Our target is 40S ribosomal protein S10B from Cryptophyceae, possibly a single domain of it: MIITKQHKKIILTQIFKDGVLVIKKEKNVFDTNEKKIKNIAIIKLMKSLVSKGLITERFCWKFYYFILNDKGIKFLRKYLYIPENVVPLTLPFGN

Our starting binder is a nanobody, numbered sequentially along its chain: DVQLVESGGGLVQAGGSLRVSCAASGRTDDILMDGWFRQAPGKEREFVAAISRIRGSTYYADSVKGRFTISRDSAKNTVYLQMNSLKPEDTAVYYCAAAQIFLDRRTNEAVEQTYWGQGTQVTVSS

In silico complex, binder last:
Amino acid sequence: MIITKQHKKIILTQIFKDGVLVIKKEKNVFDTNEKKIKNIAIIKLMKSLVSKGLITERFCWKFYYFILNDKGIKFLRKYLYIPENVVPLTLPFGN
Amino acid sequence: DVQLVESGGGLVQAGGSLRVSCAASGRTDDILMDGWFRQAPGKEREFVAAISRIRGSTYYADSVKGRFTISRDSAKNTVYLQMNSLKPEDTAVYYCAAAQIFLDRRTNEAVEQTYWGQGTQVTVSS
Repeated sequence: MIITKQHKKIILTQIFKDGVLVIKKEKNVFDTNEKKIKNIAIIKLMKSLVSKGLITERFCWKFYYFILNDKGIKFLRKYLYIPENVVPLTLPFGN
Repeated sequence: DVQLVESGGGLVQAGGSLRVSCAASGRTDDILMDGWFRQAPGKEREFVAAISRIRGSTYYADSVKGRFTISRDSAKNTVYLQMNSLKPEDTAVYYCAAAQIFLDRRTNEAVEQTYWGQGTQVTVSS
């Protein structure tokens, strides 16, 4: 499955901002995706981040929960040029 | 600990409408998903609907799409299921559920706990 560089940045920005990405295990739908990026492509991108140790995966209620860890925060901040004062919602006080 | 209390079940004629509610209390900070499941006699508990606390995204089982609407009032910490065009096969005990999911940053492991309400009976007569 091919994902464009622009779509990749959208998804990575989303998981950085939220600290977590929730996605149903269905091959042709992404319910919250304004750009209509297919679920299978997003899951594939997330799985590559899991293999790099940047996020942790959990499956519950037939949904994937991909949770950004500290290594992943540092990586995406650098990759996306995100300032230090912007933190994911999953951190209690990101300061 | 999270406590979930459902209300609003009852008897309704086919084609009618009913709204069930679930009030959450306790340690709700790490809940990512609120949802509704149902269980008919002699059947397994099945997924009905869910709403994400992160982005407000909604998800539905195919059997209820277009007829049921899940919503959440964050000020009241309450999730709702509006059930329209009810059919006799919708008869079940409806359970509210909350999925608490977070990362243990020491171990990099996801911690997950699902909390359940006591259930509320919905009966649809023909």

All the structures here are computed, and the effect of each change is inferred from those predictions rather than measured.

The first trial changes Asp30 to Ser in the binder's CDR1 and Phe102 to Val in CDR3, and the predicted outcome is an improvement. Neither residue at position 30 makes steady contact. Phe102 only grazes target Ile67, while valine brushes target Pro92, Phe93 and Gly94, and binder Leu32 leaves target Val20. Such light contacts don't explain the gain. Both changes carry forward, making this the parent, the design we build on and compare against.

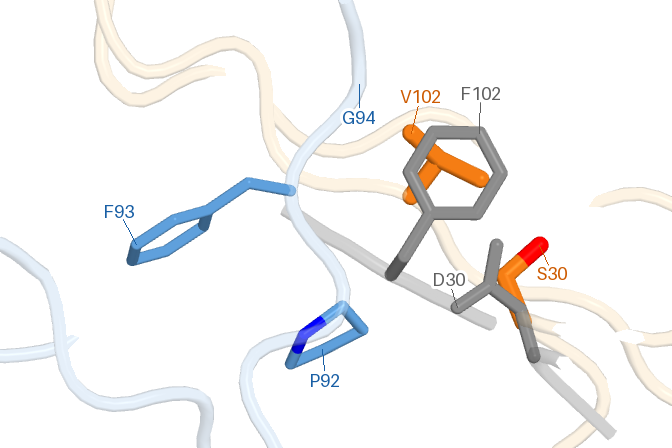
Phe102 to Val and Asp30 to Ser, with target Pro92, Phe93 and Gly94; old side chains are gray, new ones orange and target residues blue. Throughout, dashed lines are the polar contacts of just the one model drawn; the text goes by what most predictions agree on, which may be fewer bonds.

Once we put Ala99 to Val and Leu103 to Arg into CDR3, predicted affinity is lower. Valine extends alanine's contact with target Trp61 to Cys60 and Tyr65. Leu103 lies against target Thr56, Ile67, Asn69 and Phe93, with backbone hydrogen bonds to Pro92 and Gly94. Arginine keeps only Asn69 of these, adding a salt bridge to target Asp70 and a backbone bond to Asn95. Perhaps that doesn't repay the lost hydrophobic packing. We keep the parent.

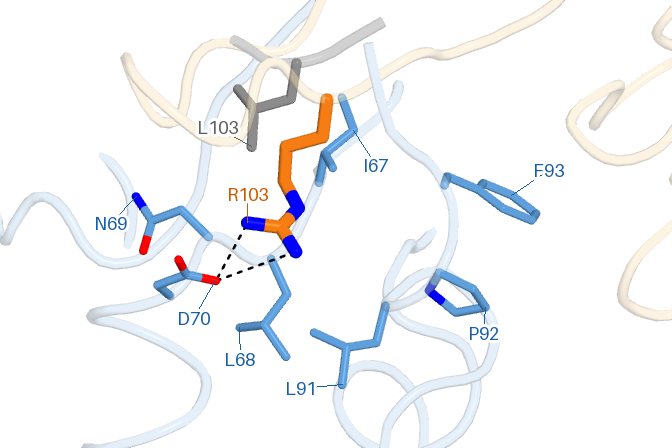
Leu103 to Arg, with target Ile67, Asn69, Asp70, Pro92 and Phe93.

Next to the parent, a variant with Tyr59 to Leu in CDR2 and Leu103 to Asp is predicted to bind far worse. Leu59 keeps tyrosine's contact with target Phe63 and adds Lys24 and Lys62. Asp103, however, retains only target Ile67 and loses the backbone bonds. A short, charged side chain probably suits this partly hydrophobic patch poorly, though the change at 59 may contribute too.

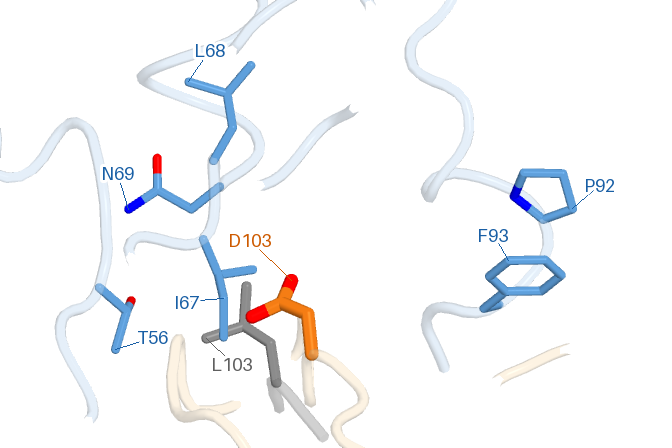
Leu103 to Asp, with target Thr56, Ile67, Asn69, Pro92 and Phe93.

With Ser52 to Asn in CDR2 and Ala110 to Pro in CDR3, the modelled interaction is essentially unaffected. Ser52 has no steady partner, and asparagine just reaches target Val22. The pose shifts: position 110 trades its packing and backbone bond at target Arg58 for a backbone bond to Thr56 and packing on Ile67 and Asn69. Binder Leu32 and Met33 gain contacts while Arg55, Ile101 and Leu103 lose some, so the exchanges may simply cancel. The parent stays.

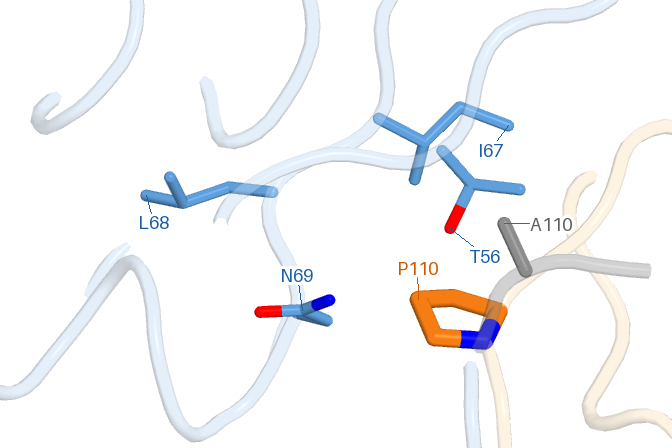
Ala110 to Pro, with target Thr56, Ile67 and Asn69, the old binder laid onto the new pose.

Now take Ile101 to Val and Asn108 to Ser, both in CDR3, which the prediction counts as a step back. Valine still touches target Tyr65 and Ile67. Serine preserves the backbone hydrogen bond to target Thr56 but gives up asparagine's packing on Asn69. Both side chains get smaller, so a looser fit is plausible, despite contacts gained by binder Met33 and Ala50.

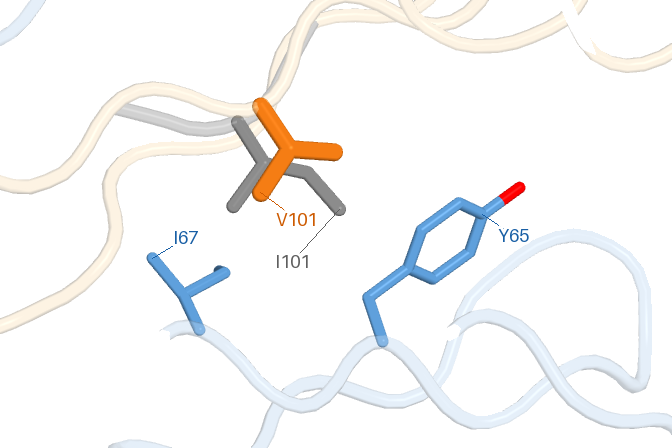
Ile101 to Val, with target Tyr65 and Ile67.

The next variant carries Gln100 to Glu, Glu109 to Gln and Glu112 to Pro, all in CDR3, and its computed affinity decreases. Position 100 has no steady contact either way, and 109 and 112 only skim target Arg58 before and after. Removing two negative charges near an arginine could matter, but the contacts themselves offer no clear explanation.

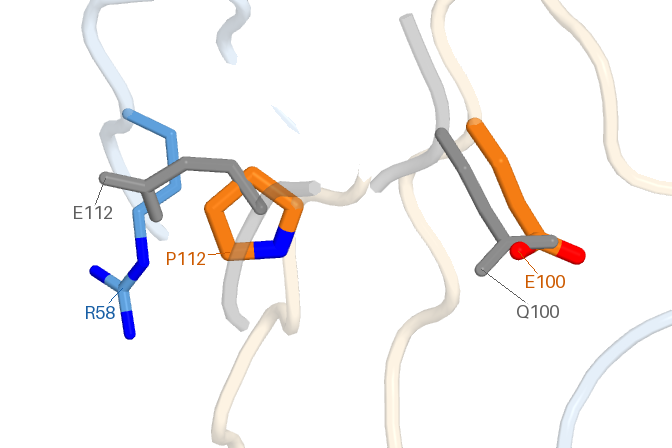
Glu112 to Pro and Gln100 to Glu, with target Arg58.

For Tyr59 to Asn together with Glu109 to Thr, the predicted outcome is a loss. Asn59 still meets target Phe63 and adds a hydrogen bond to the backbone of Lys62, while position 109 swaps a faint contact with target Arg58 for one with Thr56. Meanwhile binder Phe47 comes off Phe63, and binder Thr114 loses its hydrogen bond to target Trp61. A weaker hold on these two aromatics may outweigh the new bond.

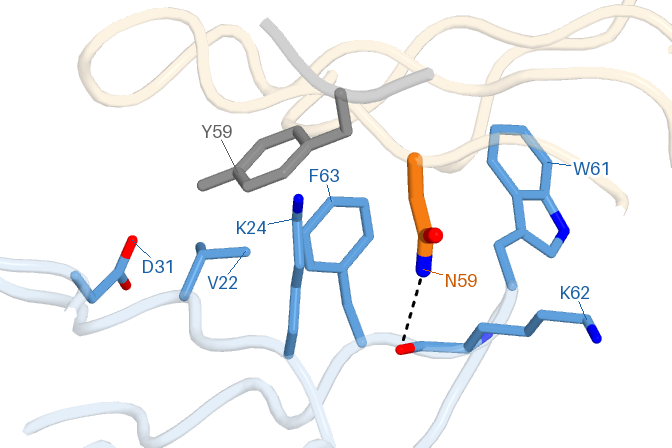
Tyr59 to Asn, with target Lys24, Trp61, Lys62 and Phe63.

Once Ser52 to Tyr, Ala110 to Pro and Glu112 to Pro are all in the sequence, expected affinity is higher. The pose shifts, and Tyr52 rests on target Val22 and Asp31, where serine reached nothing. Pro110 leaves target Arg58 for Ile67, Asn69 and Phe93. Pro112 settles against target Arg58, Cys60 and Tyr65, where glutamate hardly made contact.

Each proline has appeared before without a gain, in different company. The tyrosine may make the difference, or the two rings may shape CDR3 together; we can't separate these possibilities. All three changes enter the parent.

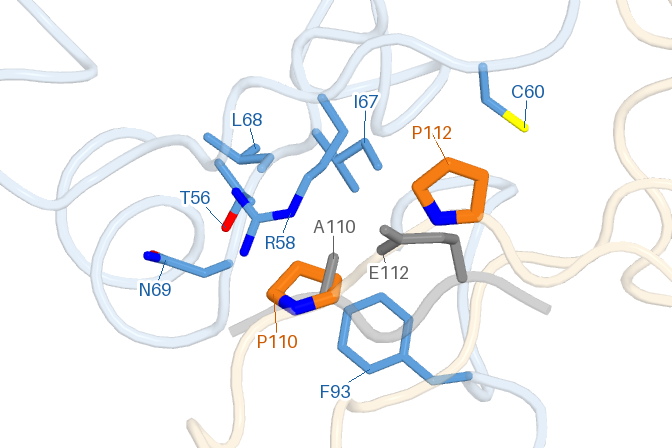
Ala110 to Pro and Glu112 to Pro, with target Arg58, Cys60, Ile67, Asn69 and Phe93, the old binder laid onto the new pose.

Against this new parent, the variant with Ile54 to Gly and Ser57 to Tyr, both in CDR2, binds worse in the model. Ile54 sits against target Asp18 and Leu89, whereas glycine, with no side chain, scarcely reaches Leu89. Ser57 hydrogen-bonds to target Asp31, and tyrosine finds no steady partner. Binder Tyr52 and Arg55 also let go of Asp31, so the cost probably includes a whole cluster of contacts. The parent stands.

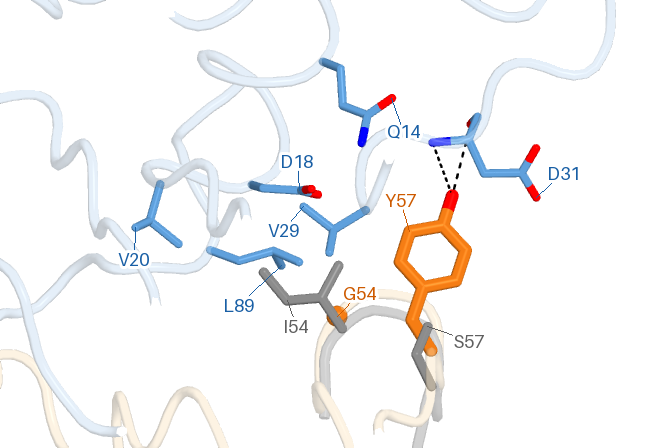
Ile54 to Gly and Ser57 to Tyr, with target Asp18, Asp31 and Leu89.

Under Tyr59 to Arg, Ala99 to Arg and Pro112 to Asn, the predicted interaction is strongly disfavoured. No reliable pose emerges, so we can only consider what is replaced. In the parent, Tyr59 lies on target Lys24 and Phe63 and hydrogen-bonds to Asp31, Ala99 touches Trp61, and Pro112 meets Arg58, Cys60 and Tyr65. Arginine might be repelled by that lysine, or be too bulky beside the tryptophan.

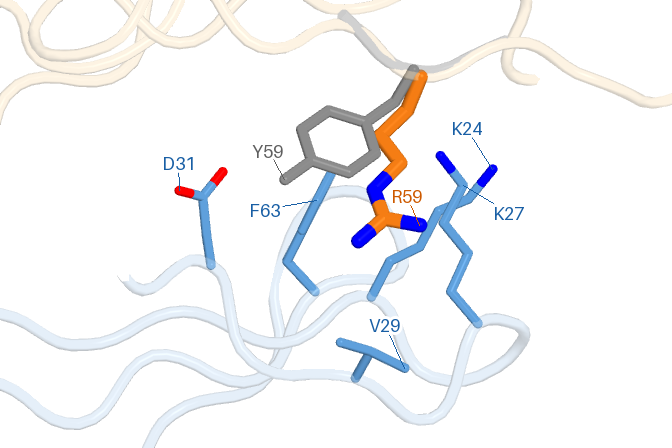
Tyr59 to Arg, with target Lys24, Lys27, Asp31 and Phe63, the variant laid onto the parent's pose.

Next come Arg27 to Asn in CDR1, with Val102 to Gln and Leu103 to Val in CDR3, a predicted regression. Arg27 brushes target Phe93 and Asn95, and Val102 rests on Gly94 and Asn95; neither replacement holds a steady contact. The shorter Val103 touches target Gly94 instead of Phe93. The grip on the target's C-terminal tail seems to loosen, and binder Tyr52 and Arg55 again lose Asp31.

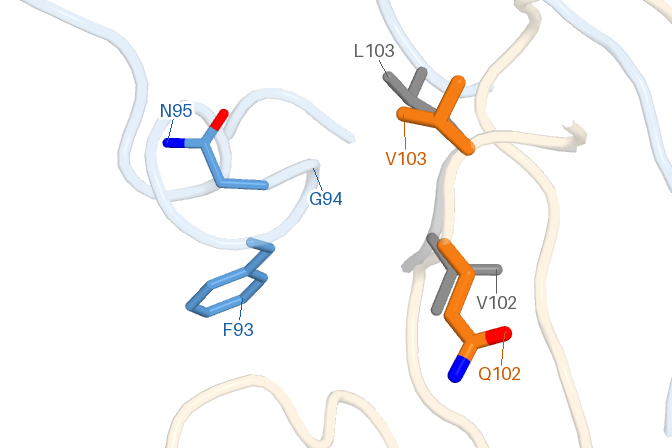
Leu103 to Val and Val102 to Gln, with target Phe93, Gly94 and Asn95.

In a variant with Tyr52 to Asp, Ile54 to Leu and, in CDR3, Tyr115 to Phe, modelled affinity falls. Asp52 loses the ring's contacts with target Val22 and Asp31, and Leu54 keeps target Asp18 but misses Leu89. Position 115 has no steady contact in either form. Binder Arg55 also loses its bonds to Asp31. An added acid is plausibly unwelcome so near the target's own aspartates.

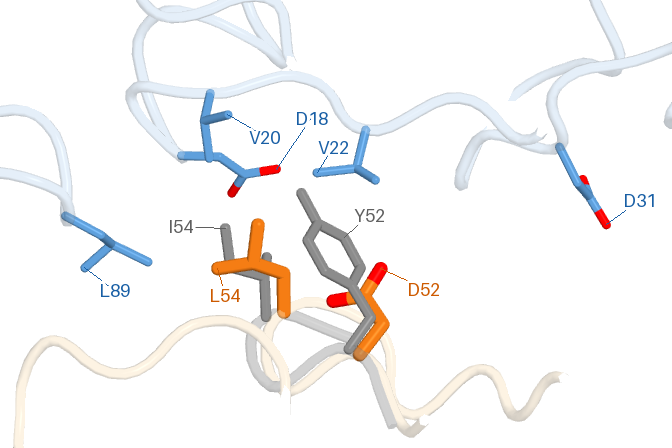
Ile54 to Leu and Tyr52 to Asp, with target Asp18, Val22, Asp31 and Leu89.

The outcome of Tyr59 to Leu, this time with Ala98 to Pro in CDR3, is a large predicted loss. The binder adopts a different pose. Leu59 keeps none of tyrosine's contacts with target Lys24, Phe63 and Asp31, and Pro98 loses alanine's light touch on Trp61. Leucine cannot supply tyrosine's hydrogen bond, and proline may distort the base of CDR3; either could unsettle the complex.

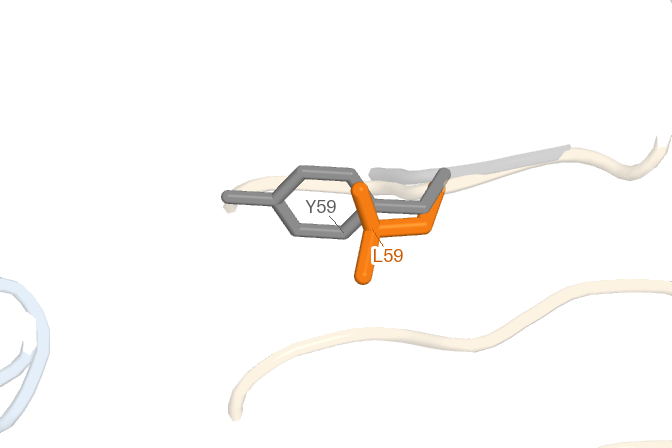
Tyr59 to Leu, with the old binder laid onto the new pose and no target residue close enough to draw.

Once we introduce Asp34 to Arg in CDR1, with Ala97 to Leu and Ile101 to Val in CDR3, predicted affinity is much lower. There is no trustworthy pose to inspect. In the parent, Asp34 grazes target Trp61 and Ala97 sits against it, so larger residues could crowd the tryptophan out. Ile101 contacts target Ile67 and Phe93 and makes a backbone bond to Gly94, and shortening it may add to the cost.

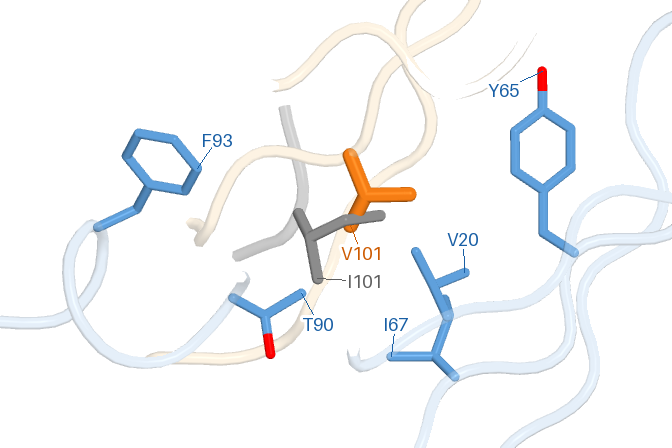
Ile101 to Val, with target Tyr65, Ile67, Thr90 and Phe93.

Compared with the parent, the variant with Ala50 to Glu and Ser57 to Ala, both in CDR2, is expected to bind worse. Glu50 keeps alanine's contact with target Trp61 and adds Phe63, but it brings a charge up against two aromatic rings. Ala57 lacks the hydroxyl that bonds to target Asp31, and binder Tyr52 and Arg55 lose contacts there too. Either effect could account for the decline.

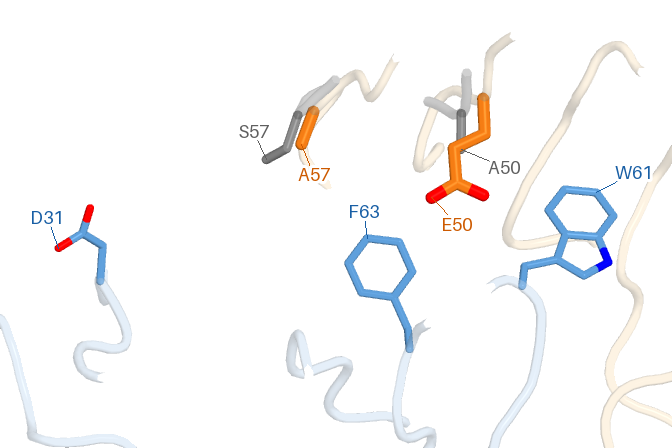
Ala50 to Glu and Ser57 to Ala, with target Asp31, Trp61 and Phe63.

With Leu32 to Val in CDR1 and Ala99 to Val in CDR3, the computed interaction is favoured. Val32 touches target Val20 and Tyr65 more lightly than leucine does, and just reaches Thr90. Val99 adds target Tyr65 to its contact with Trp61. Nearby, binder Asp29 now meets target Pro92, while binder Ser30 rests on Thr90 and hydrogen-bonds to the Pro92 backbone.

Perhaps the smaller residue at 32 lets CDR1 approach the tail while Val99 fills space beside the aromatics. Val99 also featured in an earlier loss, alongside Arg103, so its effect alone is unknown. Both valines join the parent.

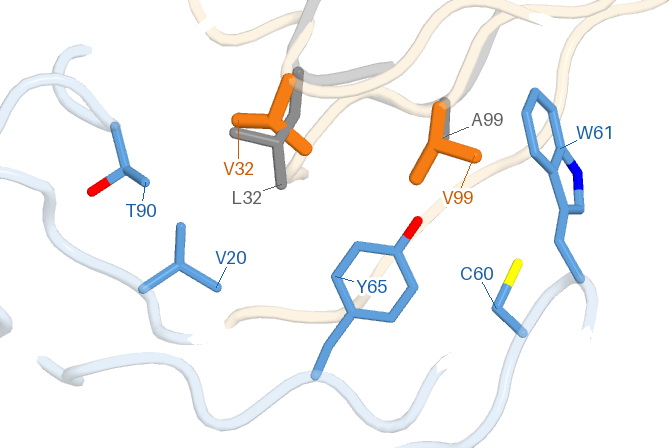
Ala99 to Val and Leu32 to Val, with target Val20, Trp61, Tyr65 and Thr90.

Now we try Tyr52 to Asp with Val111 to Tyr in CDR3, and the prediction is a setback. Asp52 gives up target Asp31 and only skims Val22. Val111 rests on target Arg58, but the larger tyrosine merely grazes Arg58 and Ile67. Binder Arg55 also loses a hydrogen bond to target Asn33. As before, the ring at 52 looks like a better fit than an acid, and we keep the parent.

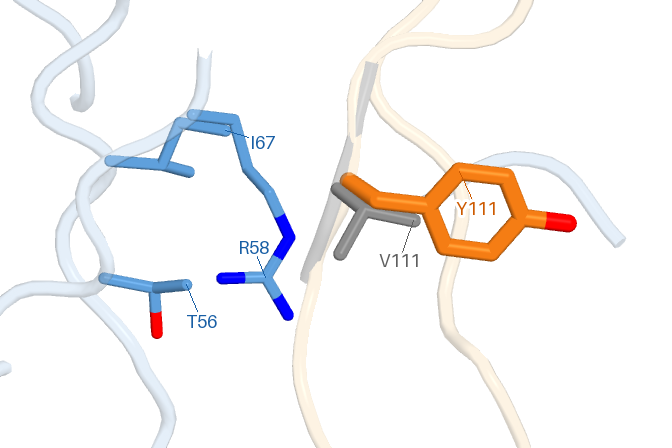
Val111 to Tyr, with target Thr56, Arg58 and Ile67.

For a variant with Val32 to Leu, Ser57 to Gly and Tyr59 to Asp, predicted affinity drops sharply. Leu32 packs on target Val20 and Tyr65 again, and binder Asp29 and Ser30 lose their recent gains on the tail. Asp59 keeps target Phe63 and forms a salt bridge with Lys24, but neither it nor Gly57 hydrogen-bonds to target Asp31. The salt bridge apparently cannot cover these combined losses.

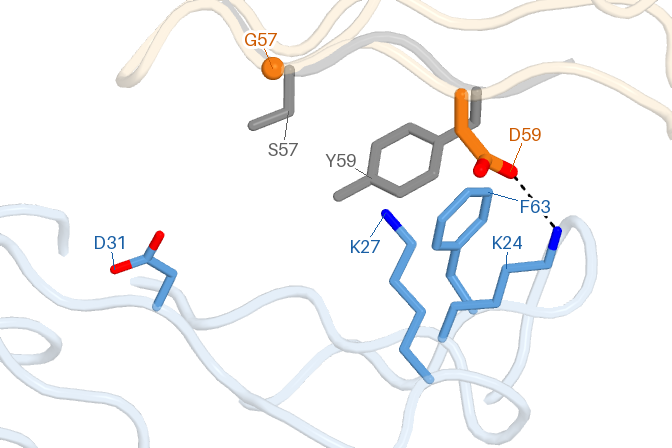
Tyr59 to Asp and Ser57 to Gly, with target Lys24, Asp31 and Phe63.

For Ser30 to Ile with Glu109 to Ile, the modelled outcome is a loss. Ser30 hydrogen-bonds to the backbone of target Pro92 and Gly94, which isoleucine only brushes. Glu109 hydrogen-bonds to target Thr56 and Asn69, whereas isoleucine just leans on Thr56. Both sites seem to need polar groups that a hydrocarbon side chain cannot provide, and the parent stays.

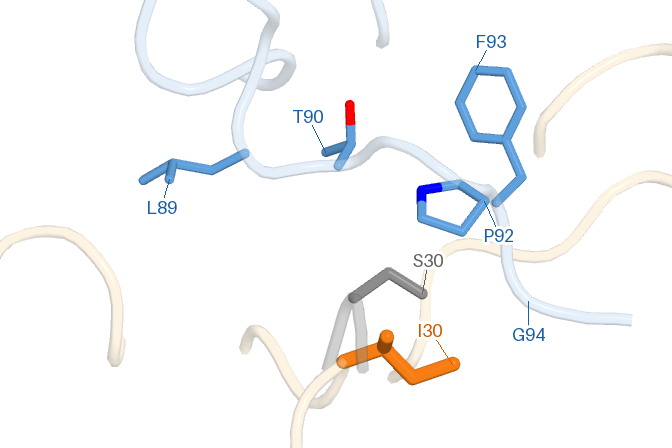
Ser30 to Ile, with target Thr90, Pro92 and Gly94.

That leaves the parent as our best design, predicted to bind far better than the start, with a confidently modelled interface. It carries Asp30 to Ser, Leu32 to Val, Ser52 to Tyr, Ala99 to Val, Phe102 to Val, Ala110 to Pro and Glu112 to Pro.

Here is its sequence: DVQLVESGGGLVQAGGSLRVSCAASGRTDSIVMDGWFRQAPGKEREFVAAIYRIRGSTYYADSVKGRFTISRDSAKNTVYLQMNSLKPEDTAVYYCAAVQIVLDRRTNEPVPQTYWGQGTQVTVSS

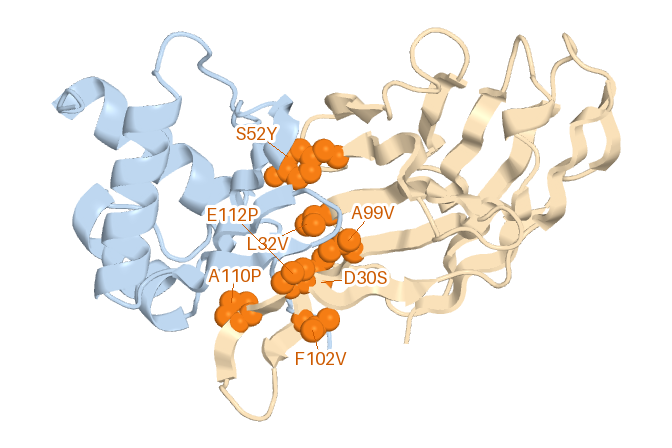
The whole final complex, with the target pale blue, the binder pale orange and side chains that differ from the start as orange spheres.

So what does this target want? Our changes always come in groups, which makes advice on any one position an inference. The predictions favour a largely hydrophobic surface over target Trp61, Phe63 and Tyr65, supplied by binder Met33 and Phe37 and the compact Ala50, Ala97 and Val99. Around target Asp31 they favour tyrosine packing at binder position 52 and hydrogen-bonding hydroxyls at 57 and 59. Beside these, binder Ile54 covers target Leu89 and binder Arg55 pairs with target Asp18.

Along the target's tail, from Thr90 to Asn95, the predictions favour a small hydrogen-bond donor at binder position 30, a modest valine at 32, and aliphatic Ile101, Val102 and Leu103, with backbone bonds to target Gly94. Across target Thr56, Arg58, Ile67 and Asn69, they favour a polar Glu109 followed by the compact run of Pro110, Val111 and Pro112.

They disfavour designs that put bulk or charge against target Trp61, an acid at binder position 52 or a charge at 103, and those that shorten Ile101 or strip the hydrogen-bonding groups from 30, 57 and 109. Every variant replacing binder Tyr59 is predicted to bind worse, even when the replacement makes a new hydrogen bond or salt bridge.